# Reshaping a minibinder against a Paenibacillus peptidase

A tyrosine on one of the target's strands offered a binder both an aromatic face and a hydrogen-bonding hydroxyl. The target was a peptidase from Paenibacillus sp. Soil787, possibly just one domain of it, and the starting design was an 89-residue minibinder that paired its own strands with the target's. All structures and binding effects here were computed, and none was measured.

Target sequence: MDYIDITSENPQILYDYPIVCIFGGDPFYLLDEIKKAKVDDILIDIKERGGSIVMGHSSGAAVLGKTIIHANILHPEWNNIGLADFDAIGIIQEIILPHHNRYHGREQTLVDLEMKENIKLTRIEDGHYLVI

Starting binder: VKIHAINLNYLPEEEEEEEEEEEEDFELSEDTNEVFLISSDDPKETLKKLIEELEEDEENKRIARALKLVLKALDGGPGFVYSNYISSP

Predicted complex (target, then binder):
């Protein structure tokens, strides 16, 4: 099996896979569905057991972190479902800002966000990756 | 919402066989617990770069081989949605 639709399939089978990848999309819809299906609990268990890779790409990277509050502050128009709880998967403690290059000329906006929310954004440029 | 889950038993017969790579354990080490965070407009190209960098270190060779299966899946494997869901469409 190459993918699982967690809106209709049992996510418990993820325990049997050595590699789990979350690709990008609407971060608010993505996070909401992950939490409804309790996939966040499963991914944390998988990471803690070892012997597996958890990968996130773009919005999929952002939802692996502590919160996506920054996505809502920067792009409130993307939150079409009206998500109100931005606590994310929390498999890592960093708060991930993918596509940092798209904020050219707006770095002060990011710094002001960090100060106001008392958070630190881990910035990732397109074409780059981090391993944590 | 589709999550991609990849089984290491999907060794491709479509690629040229490397007996040494097949003899290597397809099982990830129990100490493997890294989280990979990727940013890209082109996930295939970024993944290729990551794999090349991992292969420079023998410690990461098993992980690099596992990620090659992800890359092959992105290249049109059955059952994968090859679409770039960028957070800012």
């Amino acid at each position: 099996m190459d993918y699982i639709d967690i809106t209709s399939e049992n996510p418990q089978i993820l325990y049997d896979y050595p590699i789990v990848c979350i690709f990008g999309g609407d971060p608010f819809y993505l996070l909401d569905e992950i939490k409804k299906a309790k996939v966040d609990d499963i991914l944390i268990d998988i990471k803690e057991r070892g012997g597996s890779i958890v990968m996130g790409h773009s919005s999929g990277a952002a939802v692996l972190g502590k919160t996506i509050i920054h996505a809502n502050i920067l792009h409130p128009e993307w939150n079409n479902i009206g998500l109100a709880d931005f606590d994310a998967i929390g498999i890592i403690q960093e708060i991930i800002l993918p596509h940092h290059n798209r904020y050219h000329g707006r770095e002060q906006t990011l710094v002001d966000l960090e100060m106001k929310e008392n958070i630190k954004l881990t910035r990732i440029e397109d074409g780059h990756y981090l391993v944590i | 919402v589709k999550i991609h889950a990849i089984n290491l038993n999907y060794l491709p017969e479509e690629e040229e066989e490397e007996e040494e790579e097949e003899e290597e354990d397809f099982e990830l080490s129990e100490d493997t617990n890294e989280v990979f965070l990727i940013s890209s407009d082109d996930p295939k190209e970024t993944l290729k770069k990551l794999i090349e960098e991992l292969e420079e270190d023998e410690e990461n060779k098993r992980i690099a081989r596992a990620l090659k299966l992800v890359l092959k899946a992105l290249d049109g494997g059955p059952g994968f949605v090859y679409s770039n869901y960028i957070s800012s469409p």

Each mutant was built on the best design so far, the incumbent, and compared with it. Residues belong to the binder unless marked as the target's.

## 1. L28->A + V35->A

The binder was modified through L28->A + V35->A, and its predicted affinity fell. Loop residue L28 had rested against target P18, G51, S52 and I53. Strand residue V35 had touched target K47, I91 and I92 while pairing its backbone with target I132. The mutant could not be docked with confidence, so its contacts were unknown. Trimming two hydrophobic side chains plausibly removed too much packing.

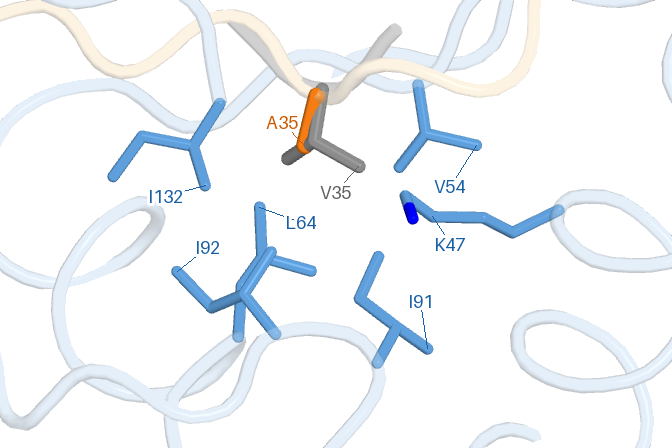
V35->A near target K47, I91, I92 and I132, with the old side chain gray, the new one orange and target residues blue. Dashes in these pictures mark polar contacts in a single prediction; the text follows the consensus of the predictions, so the two can differ.

## 2. S87->N

Checked in silico, S87->N looked like a wash. The serine, in a loop near the binder's C-terminus, had no consistent partner, while asparagine reached target R102. That peripheral contact apparently added little, and the change was not kept.

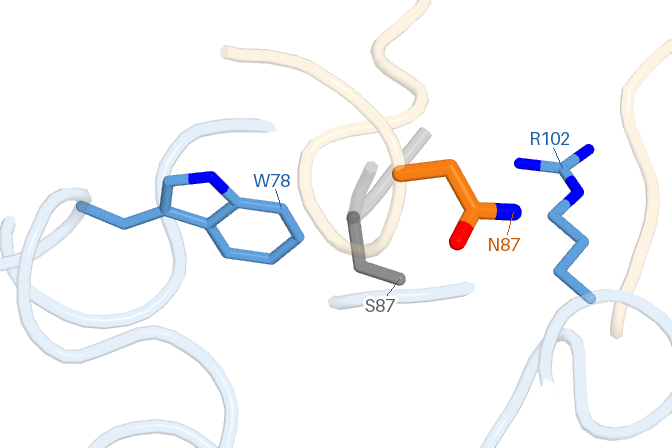
S87->N near target W78 and R102, with the old binder overlaid on the new pose.

## 3. S40->G

Carrying S40->G, the binder was predicted to be stronger than the incumbent. Just past the second strand, S40 had made a backbone hydrogen bond to target D126. Glycine kept it and added backbone bonds to target H57 and S58, while neighboring L37 and I38 picked up target I124 and Y129. Dropping the side chain probably let the loop settle closer. This mutant became the incumbent.

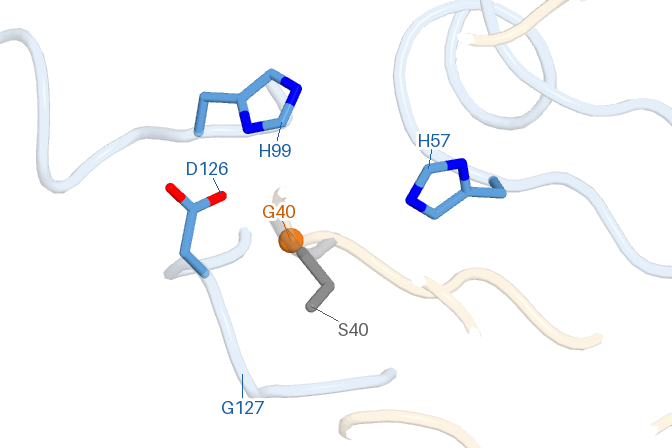
S40->G among target H57, H99, D126 and G127.

## 4. L28->Q + E30->N

The way I read the prediction, L28->Q + E30->N was a loss for binding. L28 had lain against target G51, S52 and I53, and E30 had shared a backbone hydrogen bond with target G51. Neither replacement held a lasting contact. Leucine may have anchored this loop in a way polar glutamine could not, though the two changes were never separated.

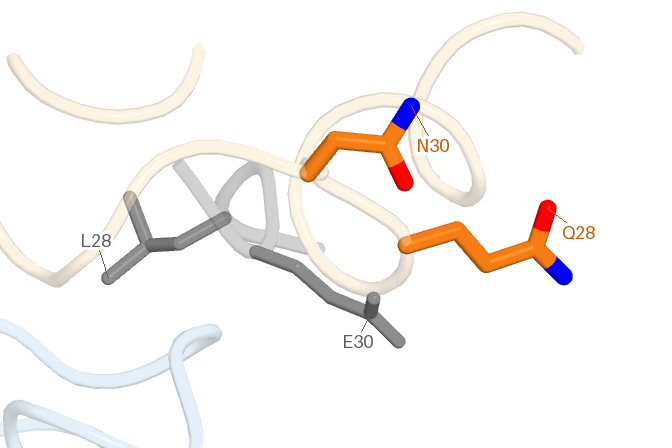
L28->Q + E30->N with the old binder overlaid on the new pose and no target residue near enough to draw.

## 5. E53->N + L74->F

E53->N + L74->F brought no predicted change from the incumbent. On the second helix, asparagine preserved glutamate's hydrogen bond to target Y129 but gave up the packing against it. On the third, phenylalanine met target F23 just as leucine had. The main interactions survived, which may explain the tie, and the incumbent stayed.

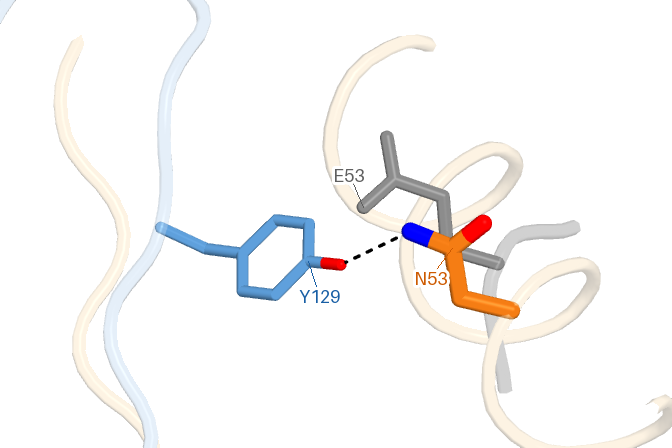
E53->N beside target Y129.

## 6. I38->N + A66->Y

The computed verdict on I38->N + A66->Y was neutral. Asparagine kept the strand's backbone bonds to target G56 and S58, lost the packing on target M55 and gained a hydrogen bond to target H57. On the third helix, tyrosine reached target I53 in addition to alanine's partner, target I19. Gains and losses may have canceled, and neither change was retained.

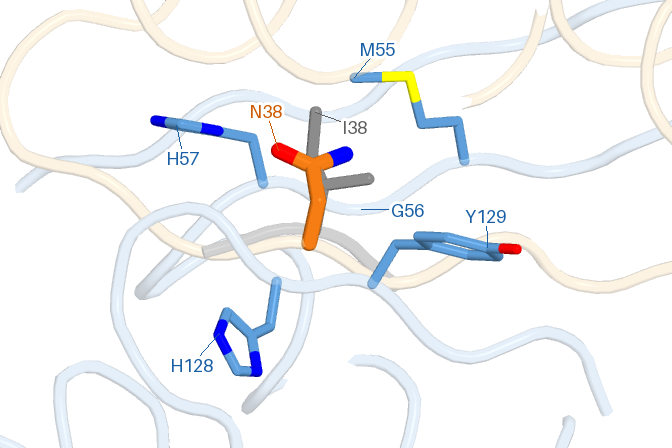
I38->N near target M55, G56, H57 and Y129.

## 7. E34->D + L50->R + A73->P

With E34->D + L50->R + A73->P, modelled affinity dropped. All three positions kept their partners: target V131, Y129 and M1, respectively. D34 even added a backbone bond to target V54, although a few contacts disappeared elsewhere. A charge replacing leucine or a proline within the third helix could have been costly, but the contacts singled out neither.

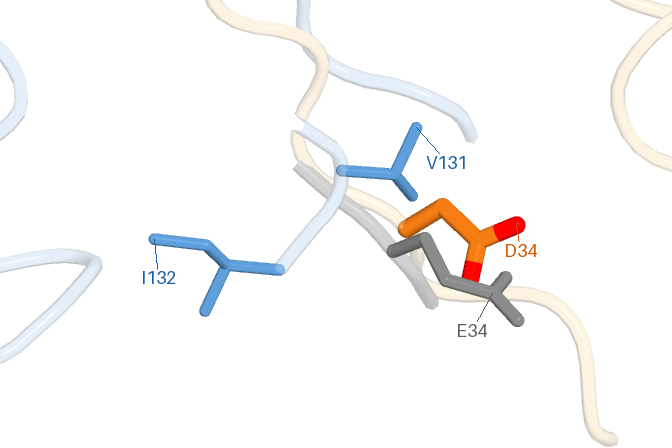
E34->D beside target V131 and I132.

## 8. F36->Q

In silico, F36->Q looked like a downgrade. Glutamine occupied the same spot on the second strand, against target I53, M55 and V131, with the same backbone bonds to target V54 and G56. The likely difference was chemical: a polar amide covers those greasy side chains less well than an aromatic ring, and burying it means stripping away water.

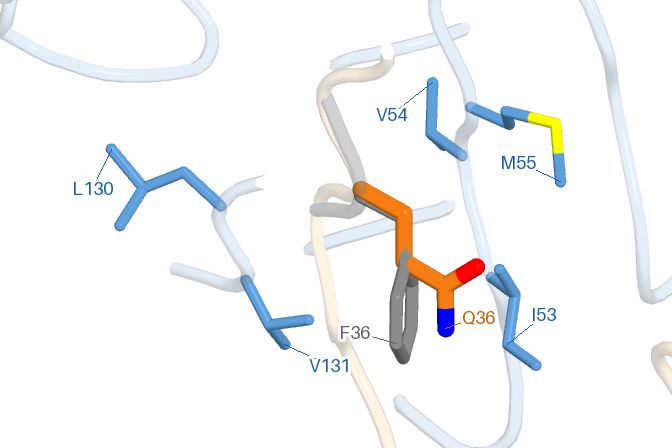
F36->Q among target I53, M55 and V131.

## 9. L50->E

With L50->E, the binder was expected to be weaker than the incumbent. Glutamate still lay against target Y129, but it put a carboxylate where the second helix had offered a nonpolar surface. Taken with the arginine in mutant 7, this suggested that charge suited the position poorly.

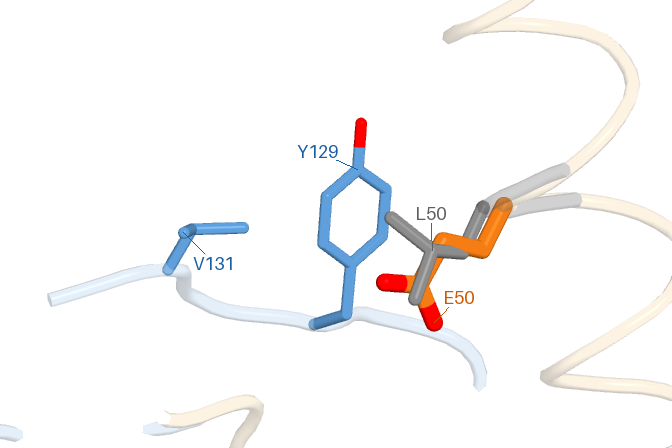
L50->E beside target Y129 and V131.

## 10. I6->P

As I see it, I6->P was a predicted loss for binding. Proline still touched target M1 and I19, but the first strand's backbone hydrogen bond to target I19 vanished. Proline has no amide hydrogen to donate, so it probably frayed the strand pairing. Consistent with that, N7, L8 and Y10 each lost a contact.

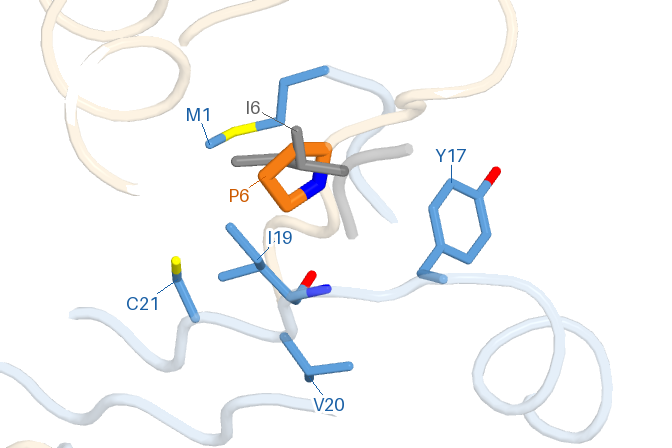
I6->P near target M1, Y17, I19 and C21.

## 11. I6->F + L54->F

I6->F + L54->F was a computed improvement on the incumbent. F6 kept the backbone bond and packing with target I19, and traded target M1 for C21. On the second helix, F54 reached target Y129 and V131, where leucine had had no regular partner. The larger rings probably covered more hydrophobic surface, though neither was tested alone. Both were carried forward.

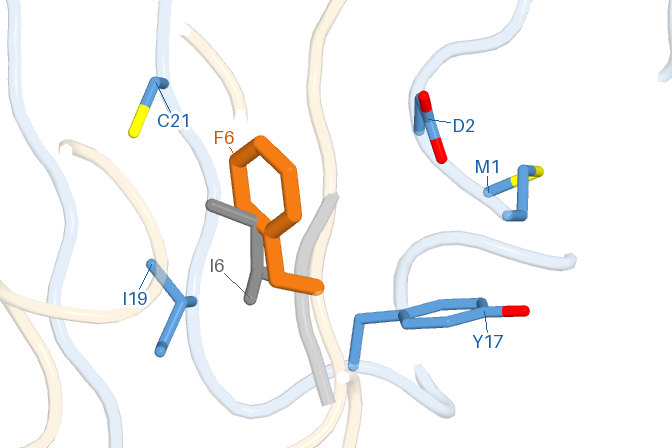
I6->F near target Y17, I19 and C21.

## 12. L37->M + S88->D + P89->Y

In summary, L37->M + S88->D + P89->Y was neutral in the prediction. Methionine filled leucine's pocket among target A61, L64, I92, I96, L130 and I132, but missed target I124. Position 88 only grazed the target before and after. Unlike proline, the terminal tyrosine touched a broad patch including target W78 and P98, and its backbone bonded to target R102. Those additions brought no net gain, so the incumbent remained.

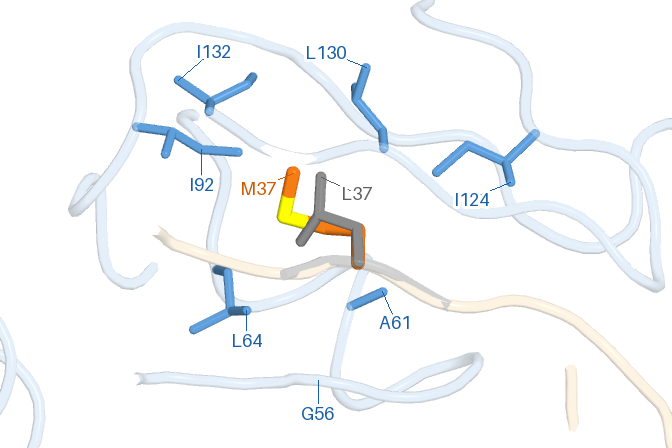
L37->M among target A61, L64, I92, L130 and I132.

## 13. V1->H + F36->L + E53->V

Under V1->H + F36->L + E53->V, predicted affinity fell sharply. V1 had hydrogen-bonded through its backbone to target D5 and I6 and nestled against target Y29, L30 and E33; histidine kept none of this. L36 retained the strand pairing and target M55 but exchanged target I53 and V131 for Y129. V53 could not hydrogen-bond to target Y129. Three anchors were disturbed together, so the blame could not be divided.

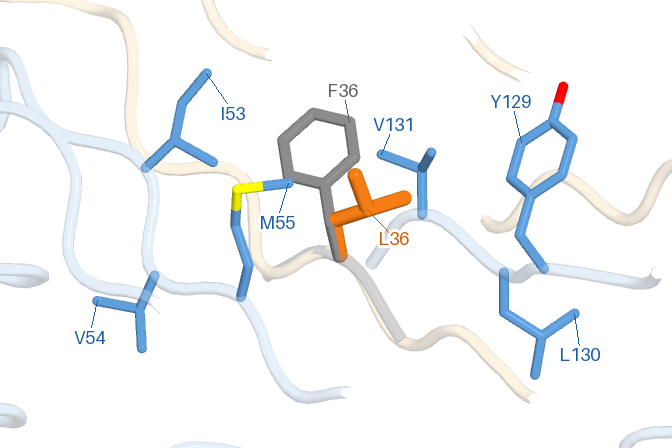
F36->L near target I53, M55, Y129 and V131.

## 14. L37->M + S88->D

Run in silico, L37->M + S88->D came out even and was set aside. Methionine again sat in the pocket, this time missing target L64 and I124, and aspartate found no stable partner. Since this was mutant 12 without the tyrosine, the pocket seemed to tolerate methionine, and the tyrosine's contacts seemed to have counted for little.

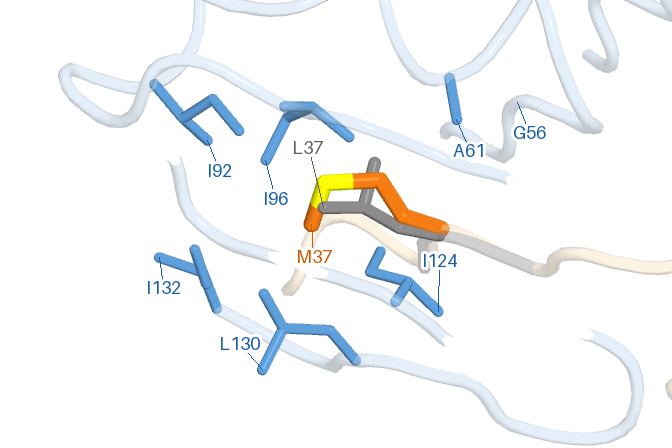
L37->M among target A61, I92, I96, L130 and I132.

## 15. P43->I + L50->I + L69->I

Bearing P43->I + L50->I + L69->I, the binder was modelled as stronger than the incumbent. On the second helix, I43 kept proline's contacts with target F23 and H57, and I50 stayed on target Y129. On the third, I69 settled against target I19, which leucine had only brushed. N33 and E34 also gained hydrogen bonds to the backbone of target K47 and V54. A snugger hydrophobic fit was plausible, but no single change could be credited. All three were kept.

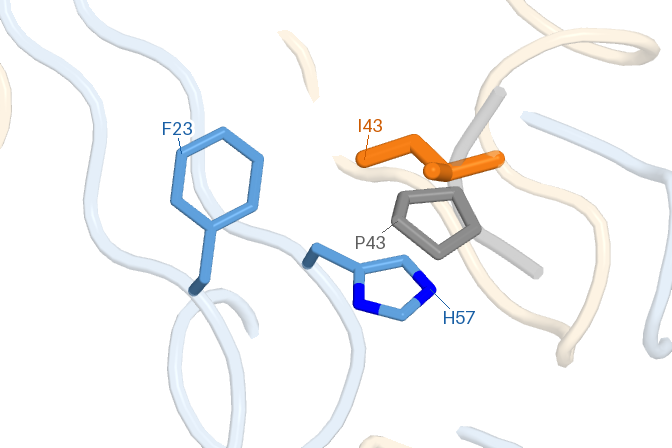
P43->I beside target F23 and H57.

## 16. I3->M + V35->I

By my reading, I3->M + V35->I was a predicted loss for binding. Both kept their backbone pairing. Methionine still touched target I6, L14 and I22 and swapped target I34 for V39 and L43, while I35 added target V54 to valine's partners. Elsewhere, N33 lost its bond to target K47, and L47 and A66 lost packing. The new side chains may have crowded their pockets, but the contacts did not settle the cause.

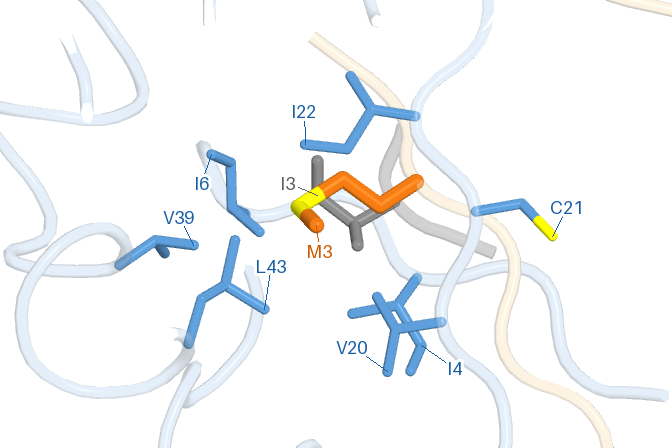
I3->M among target I6, I22, V39 and L43.

## The resulting design

Mutant 15 was the overall best, combining I6->F + S40->G + P43->I + L50->I + L54->F + L69->I. It was predicted to bind far better than the starting design, with a confidently modelled interface.

Final binder: VKIHAFNLNYLPEEEEEEEEEEEEDFELSEDTNEVFLISGDDIKETLKKIIEEFEEDEENKRIARALKIVLKALDGGPGFVYSNYISSP

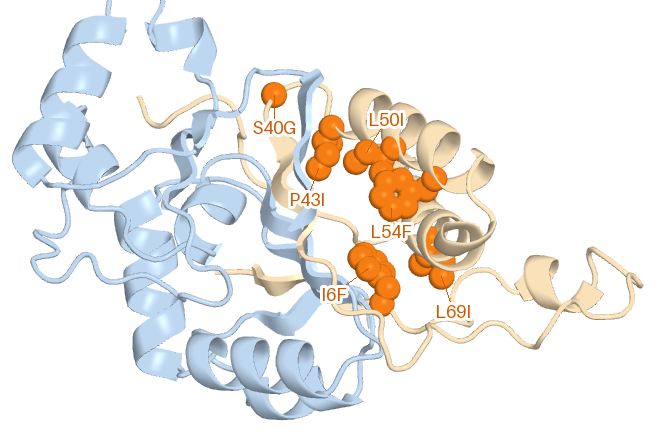
The whole final complex, with the target pale blue, the binder pale orange and side chains that differ from the start as orange spheres.

## What this target wants

The predictions favored intact backbone pairing along both binder strands, roughly positions 1 to 6 and 35 to 39, backed by hydrophobic side chains. Position 36 did best with phenylalanine over target I53, M55 and V131, while the pocket around position 37 took leucine or methionine. Glycine at 40, which drew extra backbone bonds from the target, was the only change predicted to help on its own.

Around that core, the models favored leucine or isoleucine at 50 against target Y129, and the best design kept a hydrogen-bonding partner for that tyrosine at 53. Phenylalanines at 6 and 54 and isoleucines at 43, 50 and 69 were supported only as groups, and F54's contacts did not persist in the final model. V1, I3, L28 and V35 looked worth preserving, although each was altered only alongside other changes.

The predictions argued against proline at 6, glutamine at 36 and charge at 50, and showed no benefit from extra contacts at the binder's C-terminal tail.